# Tuning a nanobody against nuclear transport factor 2

The target is nuclear transport factor 2 from Kluyveromyces lactis: MSVDFSSLAQQFTEFYYNQFDSDRTQLGNLYREQSMLTFETTQLQGAKDIVEKLVSLPFQKVAHRITTLDAQPASPNGDVLVMITGDLLIDEEQNPQRFSQVFHLMPEGSSYYVYNDIFRLNYSA

The starting nanobody, numbered sequentially along its chain: QLQLVESGGGLVQAGGSMRLSCAASRNEDFDFMGWHRQAPGKQRELVAKIGEHFILYADSVKGRFTISRDNTKNTVYLQMNSLKVEDTAVYYCAARDRDTKEYYWGQGTQVTVSS

Here is the predicted structure of the unmutated complex.
């Protein structure tokens, strides 16, 4: 039967952000050569380039806190769109930064990987 | 108190195989479980992590190690094939409680790979 996409999205976001916040150098195996990341306005393709971008980000400590999470099928083929809004707590900063992120999860065997990844900081304007 | 108990470590020759097991002392709802390792003088590093629909391997073990869970999701396994001397480390089981988000760690099991 079909996977409960709401449960999948919740499990994915906990899995992903836990790894990101503890050691983002290890995220590469969640992406593939065909995967794409848009980080703000920068677009990258492939697991190696994506992870290099994430590692290059100018902070030592980060914590993602999820405010909202939405999920729905991306197509009839079992892939799932996940939309997240939340807060980033960076280094010793007292004020969190708001963010939005979209993941497009593609099935592969009994597992999923990130096919598309779009990240934005949310500005008041 | 909840405990994670590792078993299966020991001495093995390079090129060999070994299987580690880790069981929780009681049934809990873990959203993911995994294995980390620490070689002498080095920091503890991720080896593999498994959730219901997601598996992550460190680059250094991909293709050689396989992580799995039993149907109850309270026991996690690590099948290690094509072992190398650099795989020598203490291997720690980890699990995260879905509700509290607390991590639990095992005591560790030594894996020694001889040339």

All structures and binding effects described here are predicted by computation, not measured in a laboratory.

## Mutant 1

Is binding preserved, improved or reduced with threonine in place of the binder's Ile55?

Prediction: Preserved. At this CDR2 position, both side chains only graze target Phe15 and Leu30, so there is probably little to lose. The starting design remains the template, the best design so far, on which the next mutant is built.

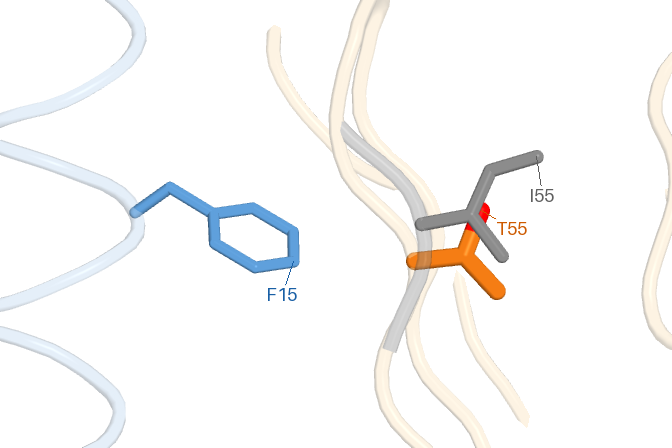
Threonine (orange) in place of Ile55 (gray), with target Phe15 (blue). Here and below, any dashes link polar atoms that lie close in one sampled model; some don't hold up in repeat predictions, and the text doesn't count them.

## Mutant 2

What is your verdict on serine in place of the binder's Glu52: tighter, looser or the same binding?

Prediction: About the same. Serine gives up this CDR2 glutamate's packing against target Gln11 but still hydrogen-bonds to it, suggesting that a small polar group suffices. The template keeps Glu52.

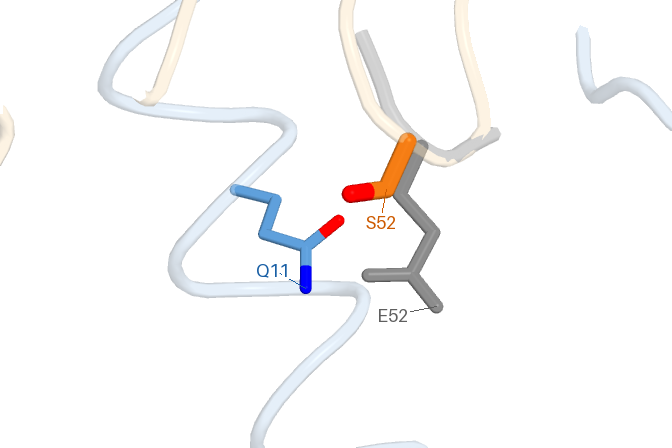
Serine in place of Glu52, with target Gln11.

## Mutant 3

With glutamine in place of Ile55, how does the binder compare with the template?

Prediction: It binds better. Glutamine hydrogen-bonds to Ser111 on a target strand, although binder His53 loses its backbone bond to that residue. The long amide side chain plausibly reaches a partner that threonine is too short for and isoleucine cannot use. Gln55 joins the template.

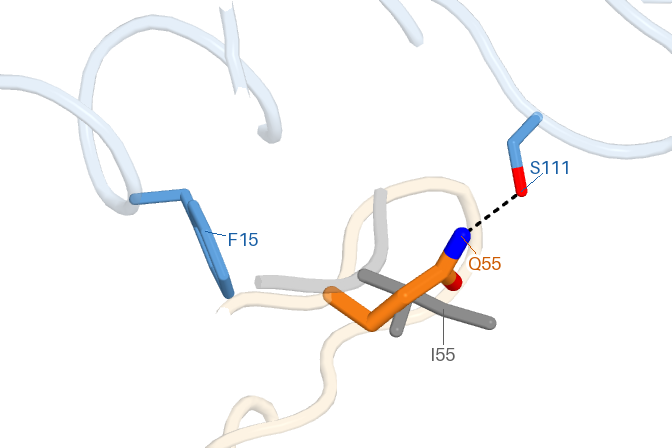
Glutamine in place of Ile55, with target Phe15 and Ser111.

## Mutant 4

Given isoleucine in place of Phe32, would the binder hold the target more firmly?

Prediction: No, less firmly. The CDR1 ring lies against Glu14, Phe15 and Asn18 on a target helix, whereas isoleucine meets only Phe15. A broad, flat side chain seems to cover this surface better than a branched one. Phe32 stays.

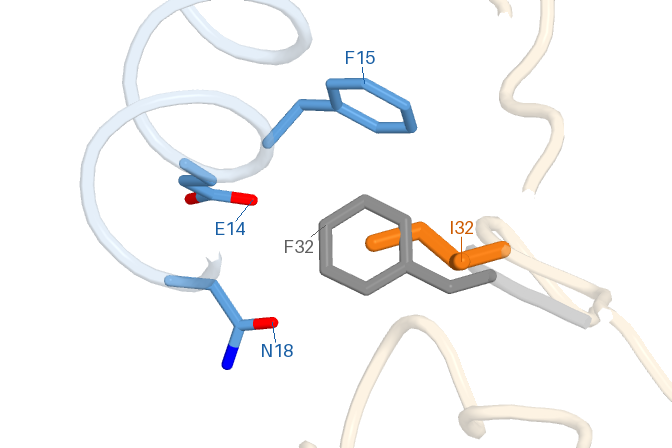
Isoleucine in place of Phe32, with target Glu14, Phe15 and Asn18.

## Mutant 5

Does valine in place of the binder's Leu56 preserve, improve or reduce binding?

Prediction: Binding is preserved. The shorter CDR2 side chain lets go of target Asn29 but still rests on Phe15, Gln19 and Leu30. Keeping this hydrophobic patch covered may be what counts. The template is unchanged.

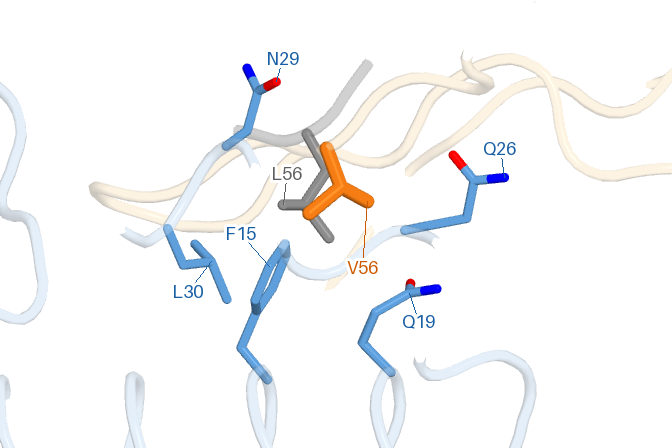
Valine in place of Leu56, with target Phe15, Gln19, Asn29 and Leu30.

## Mutant 6

Tighter, looser or the same: what follows from isoleucine in place of the binder's Leu56?

Prediction: Tighter. Isoleucine touches the same target residues as leucine, and the binder's neighbouring Tyr57 gains packing against target Asn29. Branching near the backbone, with more bulk than valine, may give a snugger fit, though the contacts do not establish this. Ile56 is carried forward.

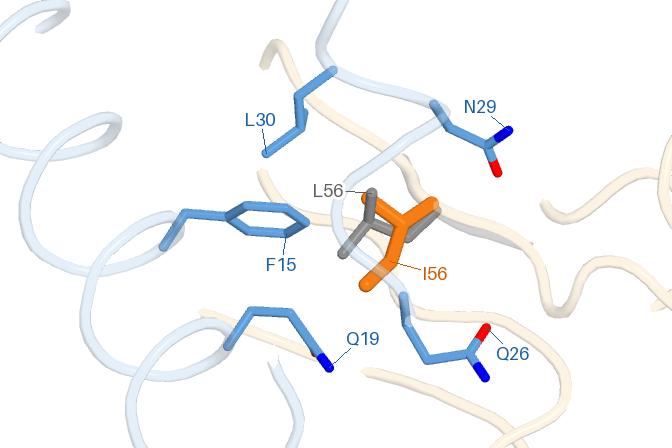
Isoleucine in place of Leu56, with target Phe15, Gln19, Asn29 and Leu30.

## Mutant 7

How does a binder with serine in place of Lys49 compare with the template?

Prediction: It binds comparably. This CDR2 position keeps its contact with target Phe15 but loses lysine's hydrogen bonds to Asn18 and Gln19. The binder shifts and gains backbone hydrogen bonds with target Gln11 and Gln26, which may compensate. The template keeps Lys49.

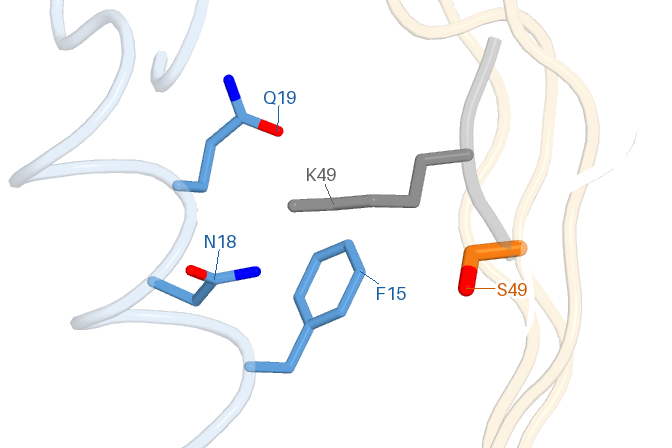
Serine in place of Lys49, with target Phe15, Asn18 and Gln19.

## Mutant 8

Is binding preserved, improved or reduced when the binder has glycine in place of Asp31, serine in place of Lys49, tyrosine in place of Arg96 and threonine in place of Tyr103?

Prediction: Improved. Gly31 in CDR1 removes a negative charge close to target Glu14. In CDR3, Tyr96 packs against that glutamate where arginine formed a salt bridge, and Thr103 retains the hydrogen bond to target Asn18. Ser49 again touches target Phe15, and the pose shifts. Relief of charge repulsion is a plausible contributor, but no single replacement can be credited. All four enter the template.

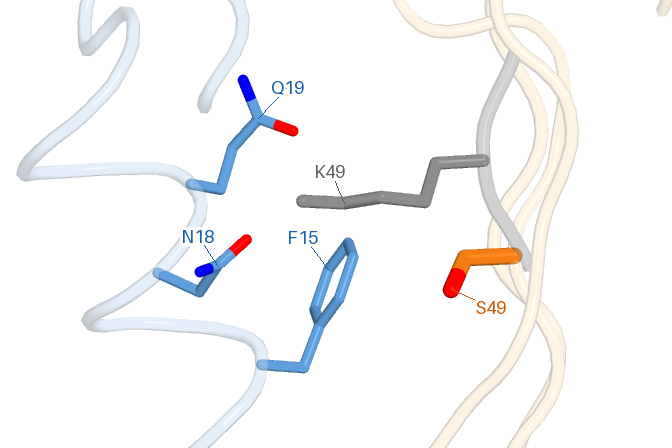
Serine in place of Lys49, with target Phe15, Asn18 and Gln19.

## Mutant 9

What is your verdict on tyrosine in place of the binder's Gly31: tighter, looser or the same?

Prediction: About the same. Glycine only brushes target Gln11, while tyrosine spreads over Gln10, Gln11 and Glu14. Hydrogen bonds to target Ser7 and Gln26 disappear elsewhere, perhaps cancelling the gain. Gly31 stays.

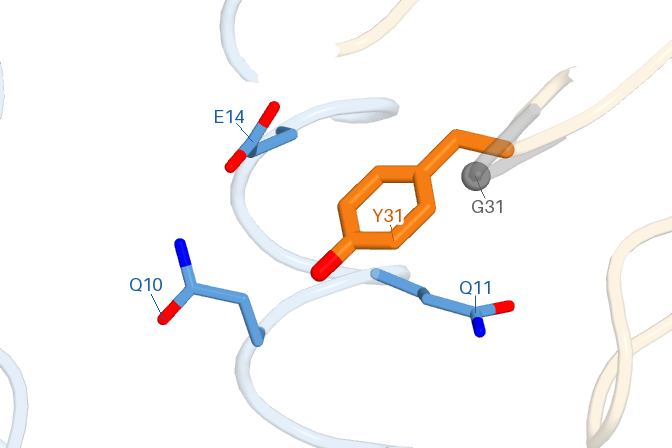
Tyrosine in place of Gly31, with target Gln10, Gln11 and Glu14.

## Mutant 10

Would tryptophan in place of His53 make the binder hold on more firmly?

Prediction: No, far less firmly. The CDR2 histidine sits against target Val3 and Leu8. The double ring may be too bulky here, but the mutant cannot be placed reliably on the target, so no contacts confirm this. His53 stays.

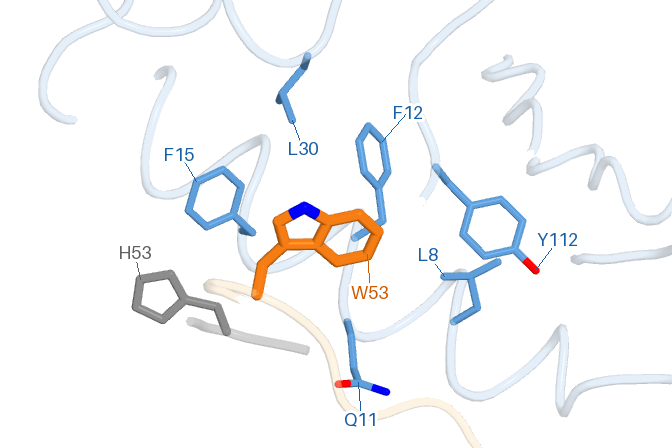
Tryptophan in place of His53, with the old binder laid onto the new pose, and target Leu8, Gln11, Phe12 and Phe15.

## Mutant 11

With isoleucine in place of Phe32, tyrosine in place of Ser49, threonine in place of Phe54 and methionine in place of Ile56, how does the binder compare with the template?

Prediction: It binds far worse. No trustworthy arrangement of the complex emerges. In the template, all these positions touch target Phe15, and Phe54 in CDR2 also meets target Leu8, Gln11 and Phe12. Disrupting this largely hydrophobic cluster is a likely cause, though the blame cannot be divided. The template stands.

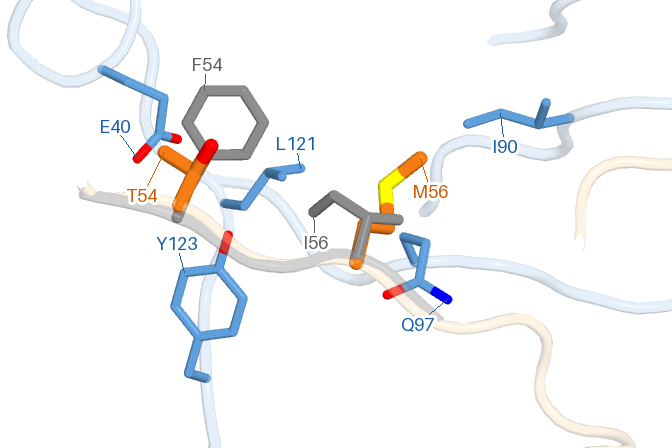
Methionine in place of Ile56 and threonine in place of Phe54, with the old binder laid onto the new pose, and target Glu40, Ile90, Gln97, Leu121 and Tyr123.

## Mutant 12

Is binding preserved, improved or reduced when the binder has lysine in place of Ser49, alanine in place of Gly51, glutamate in place of His53 and isoleucine in place of Gln55?

Prediction: Greatly reduced. Lys49 regains a hydrogen bond to target Gln19, and Ala51 presses against target Gln11. However, Glu53 sets a charge beside the target's nonpolar Val3 and Leu8, and Ile55 lacks glutamine's hydrogen bond to target Ser110. These costs may outweigh the new contacts. None of the replacements is kept.

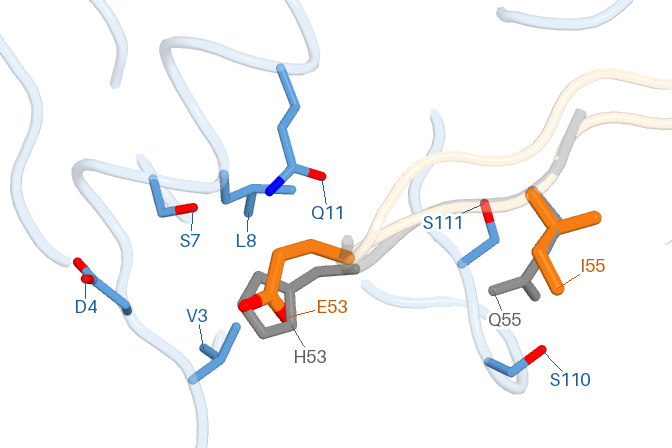
Glutamate in place of His53 and isoleucine in place of Gln55, with target Val3, Leu8, Gln11, Ser110 and Ser111.

## Mutant 13

Tighter, looser or the same: how does tyrosine in place of the binder's His53 fare?

Prediction: About the same. Tyrosine keeps the contacts with target Val3 and Leu8 and adds Asp4 and Ser7, while binder Glu52 loses its bond to that serine. The site appears to accept a single ring more readily than tryptophan's two. The template keeps His53.

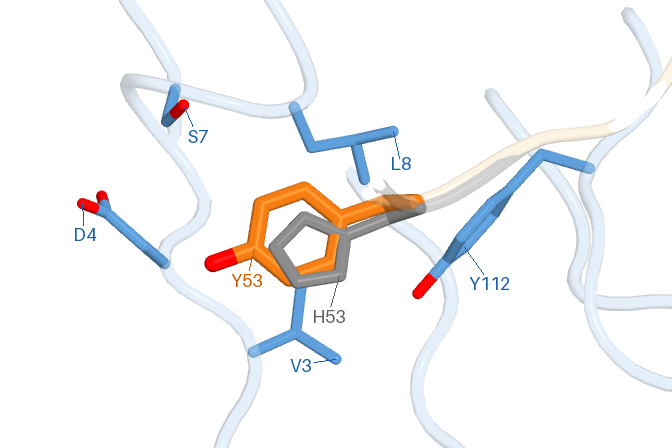
Tyrosine in place of His53, with target Val3, Asp4, Ser7 and Leu8.

## Mutant 14

Would the binder hold on more firmly with arginine in place of Glu52, glutamate in place of His53, alanine in place of Gln55 and methionine in place of Ile56?

Prediction: No, far less firmly. Arg52 loses the hydrogen bond to target Ser7, and Ala55 can bond only through its backbone. Met56 adds contact with target Phe12, while Glu53 again lies against target Val3 and Leu8. Shielding that charge from water may be costly, but its effect is not isolated. The template is unchanged.

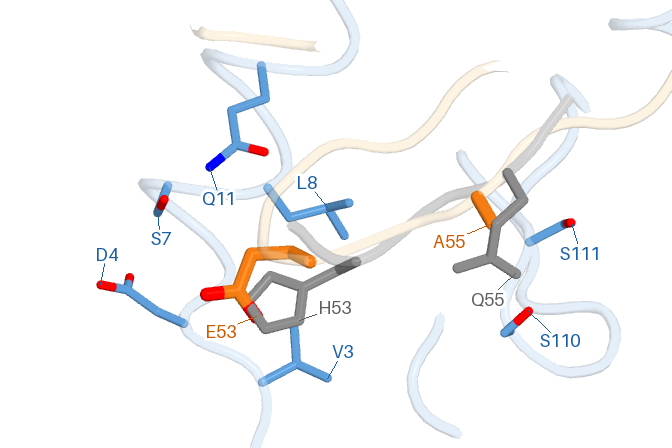
Glutamate in place of His53 and alanine in place of Gln55, with target Val3, Ser7, Leu8, Ser110 and Ser111.

## Mutant 15

How does the binder compare with the template when its only replacement is isoleucine in place of Gln55?

Prediction: It binds worse. The backbone bond with target Ser111 survives, but the nonpolar side chain cannot hydrogen-bond to target Ser110. This agrees with mutant 3 and may explain part of mutant 12's decline. Gln55 stays.

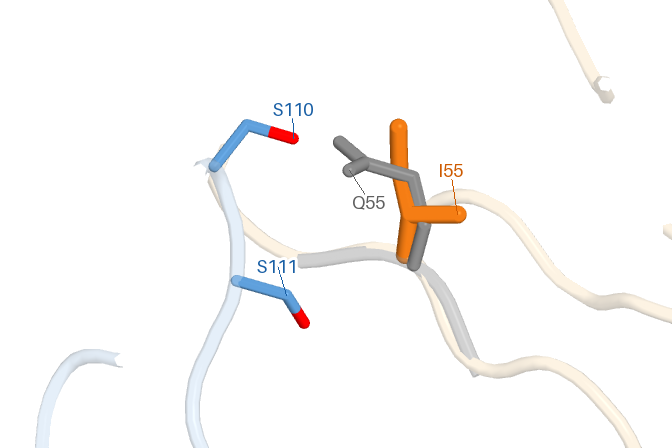
Isoleucine in place of Gln55, with target Ser110 and Ser111.

## Mutant 16

Does histidine in place of the binder's Tyr96 preserve, improve or reduce binding?

Prediction: Binding is preserved. The smaller ring only skims target Glu14. Binder Arg98 loses its salt bridge to that glutamate, but binder Lys101 forms one, so CDR3 seems to have alternative ways of meeting the charge. Tyr96 stays.

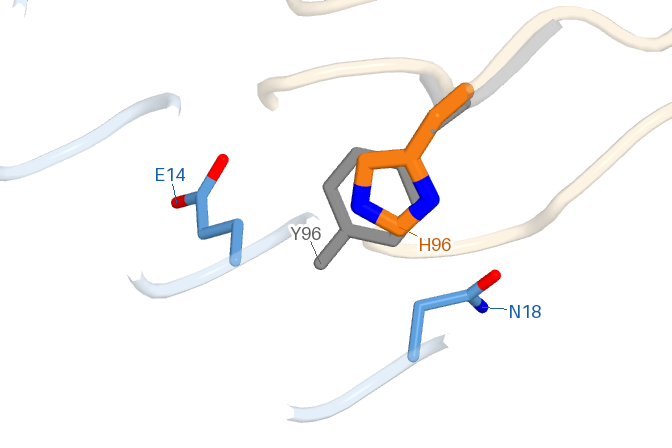
Histidine in place of Tyr96, with target Glu14 and Asn18.

## Mutant 17

What is your verdict on threonine in place of the binder's Gly31: tighter, looser or the same?

Prediction: About the same. Threonine settles against target Gln11, which glycine hardly reaches. As with tyrosine, extra contact from an uncharged side chain here appears to add little. The template keeps Gly31.

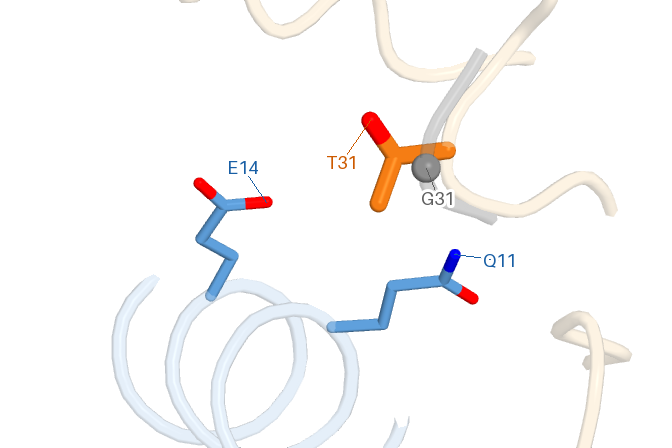
Threonine in place of Gly31, with target Gln11 and Glu14.

## Mutant 18

Given tyrosine in place of Phe32, tryptophan in place of Ser49, histidine in place of Glu52 and histidine in place of Ala58, would the binder hold the target more firmly?

Prediction: No, far less firmly. Tyr32 hydrogen-bonds to target Asn18 but leaves Glu14. Trp49 still meets only target Phe15, His52 trades a bond to target Ser7 for packing against Gln11, and His58 scarcely reaches the target. Binder Gln55 also loses its bond to target Ser110. Crowding by four larger side chains is possible, but the contacts single out no cause. None is kept.

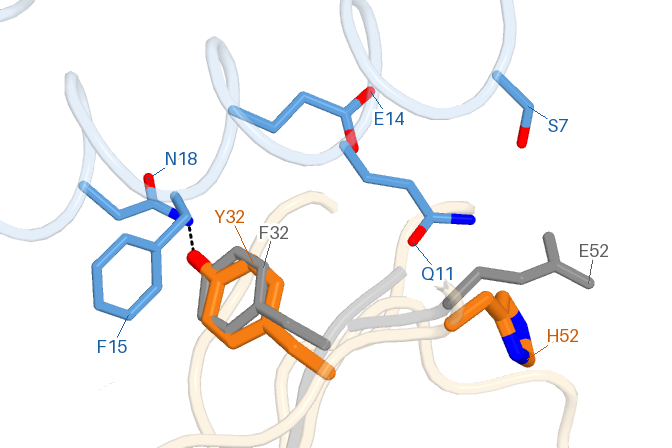
Tyrosine in place of Phe32 and histidine in place of Glu52, with target Ser7, Gln11, Glu14, Phe15 and Asn18.

## What this target wants from a binder

The best design is mutant 8, predicted to bind far better than the start. It carries Gly31, Ser49, Gln55, Ile56, Tyr96 and Thr103, and its interface is modelled with confidence.

Its sequence: QLQLVESGGGLVQAGGSMRLSCAASRNEDFGFMGWHRQAPGKQRELVASIGEHFQIYADSVKGRFTISRDNTKNTVYLQMNSLKVEDTAVYYCAAYDRDTKETYWGQGTQVTVSS

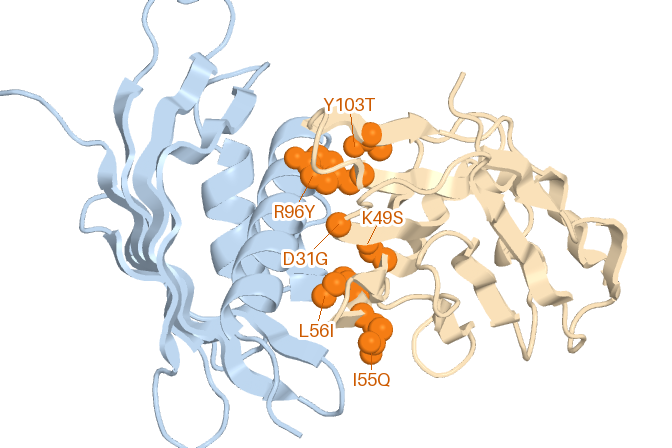
The whole final complex, with the target pale blue, the binder pale orange and side chains that differ from the start as orange spheres.

The predictions favor a hydrophobic cluster around target Phe15. The binder supplies a flat ring at Phe32, another at Phe54 that extends to target Leu8 and Phe12, and Ile56, which also covers target Leu30 and does better than leucine or valine. At binder position 53, a single ring, histidine or tyrosine, suits target Val3 and Leu8.

Around that cluster, they favor a long polar side chain, glutamine, at binder position 55 to reach target Ser110 and Ser111. Near target Glu14, the best design has an uncharged residue at position 31 and a salt bridge from Arg98, while its Thr103 hydrogen-bonds to target Asn18. Binder positions 31, 49, 52 and 96 tolerate the single replacements tried.

The predictions argue against isoleucine at binder positions 32 and 55, and against tryptophan at 53. Aspartate at 31, glutamate at 53, large rings at 49, threonine at 54 and methionine at 56 also call for caution, although their effects are seen only alongside other replacements.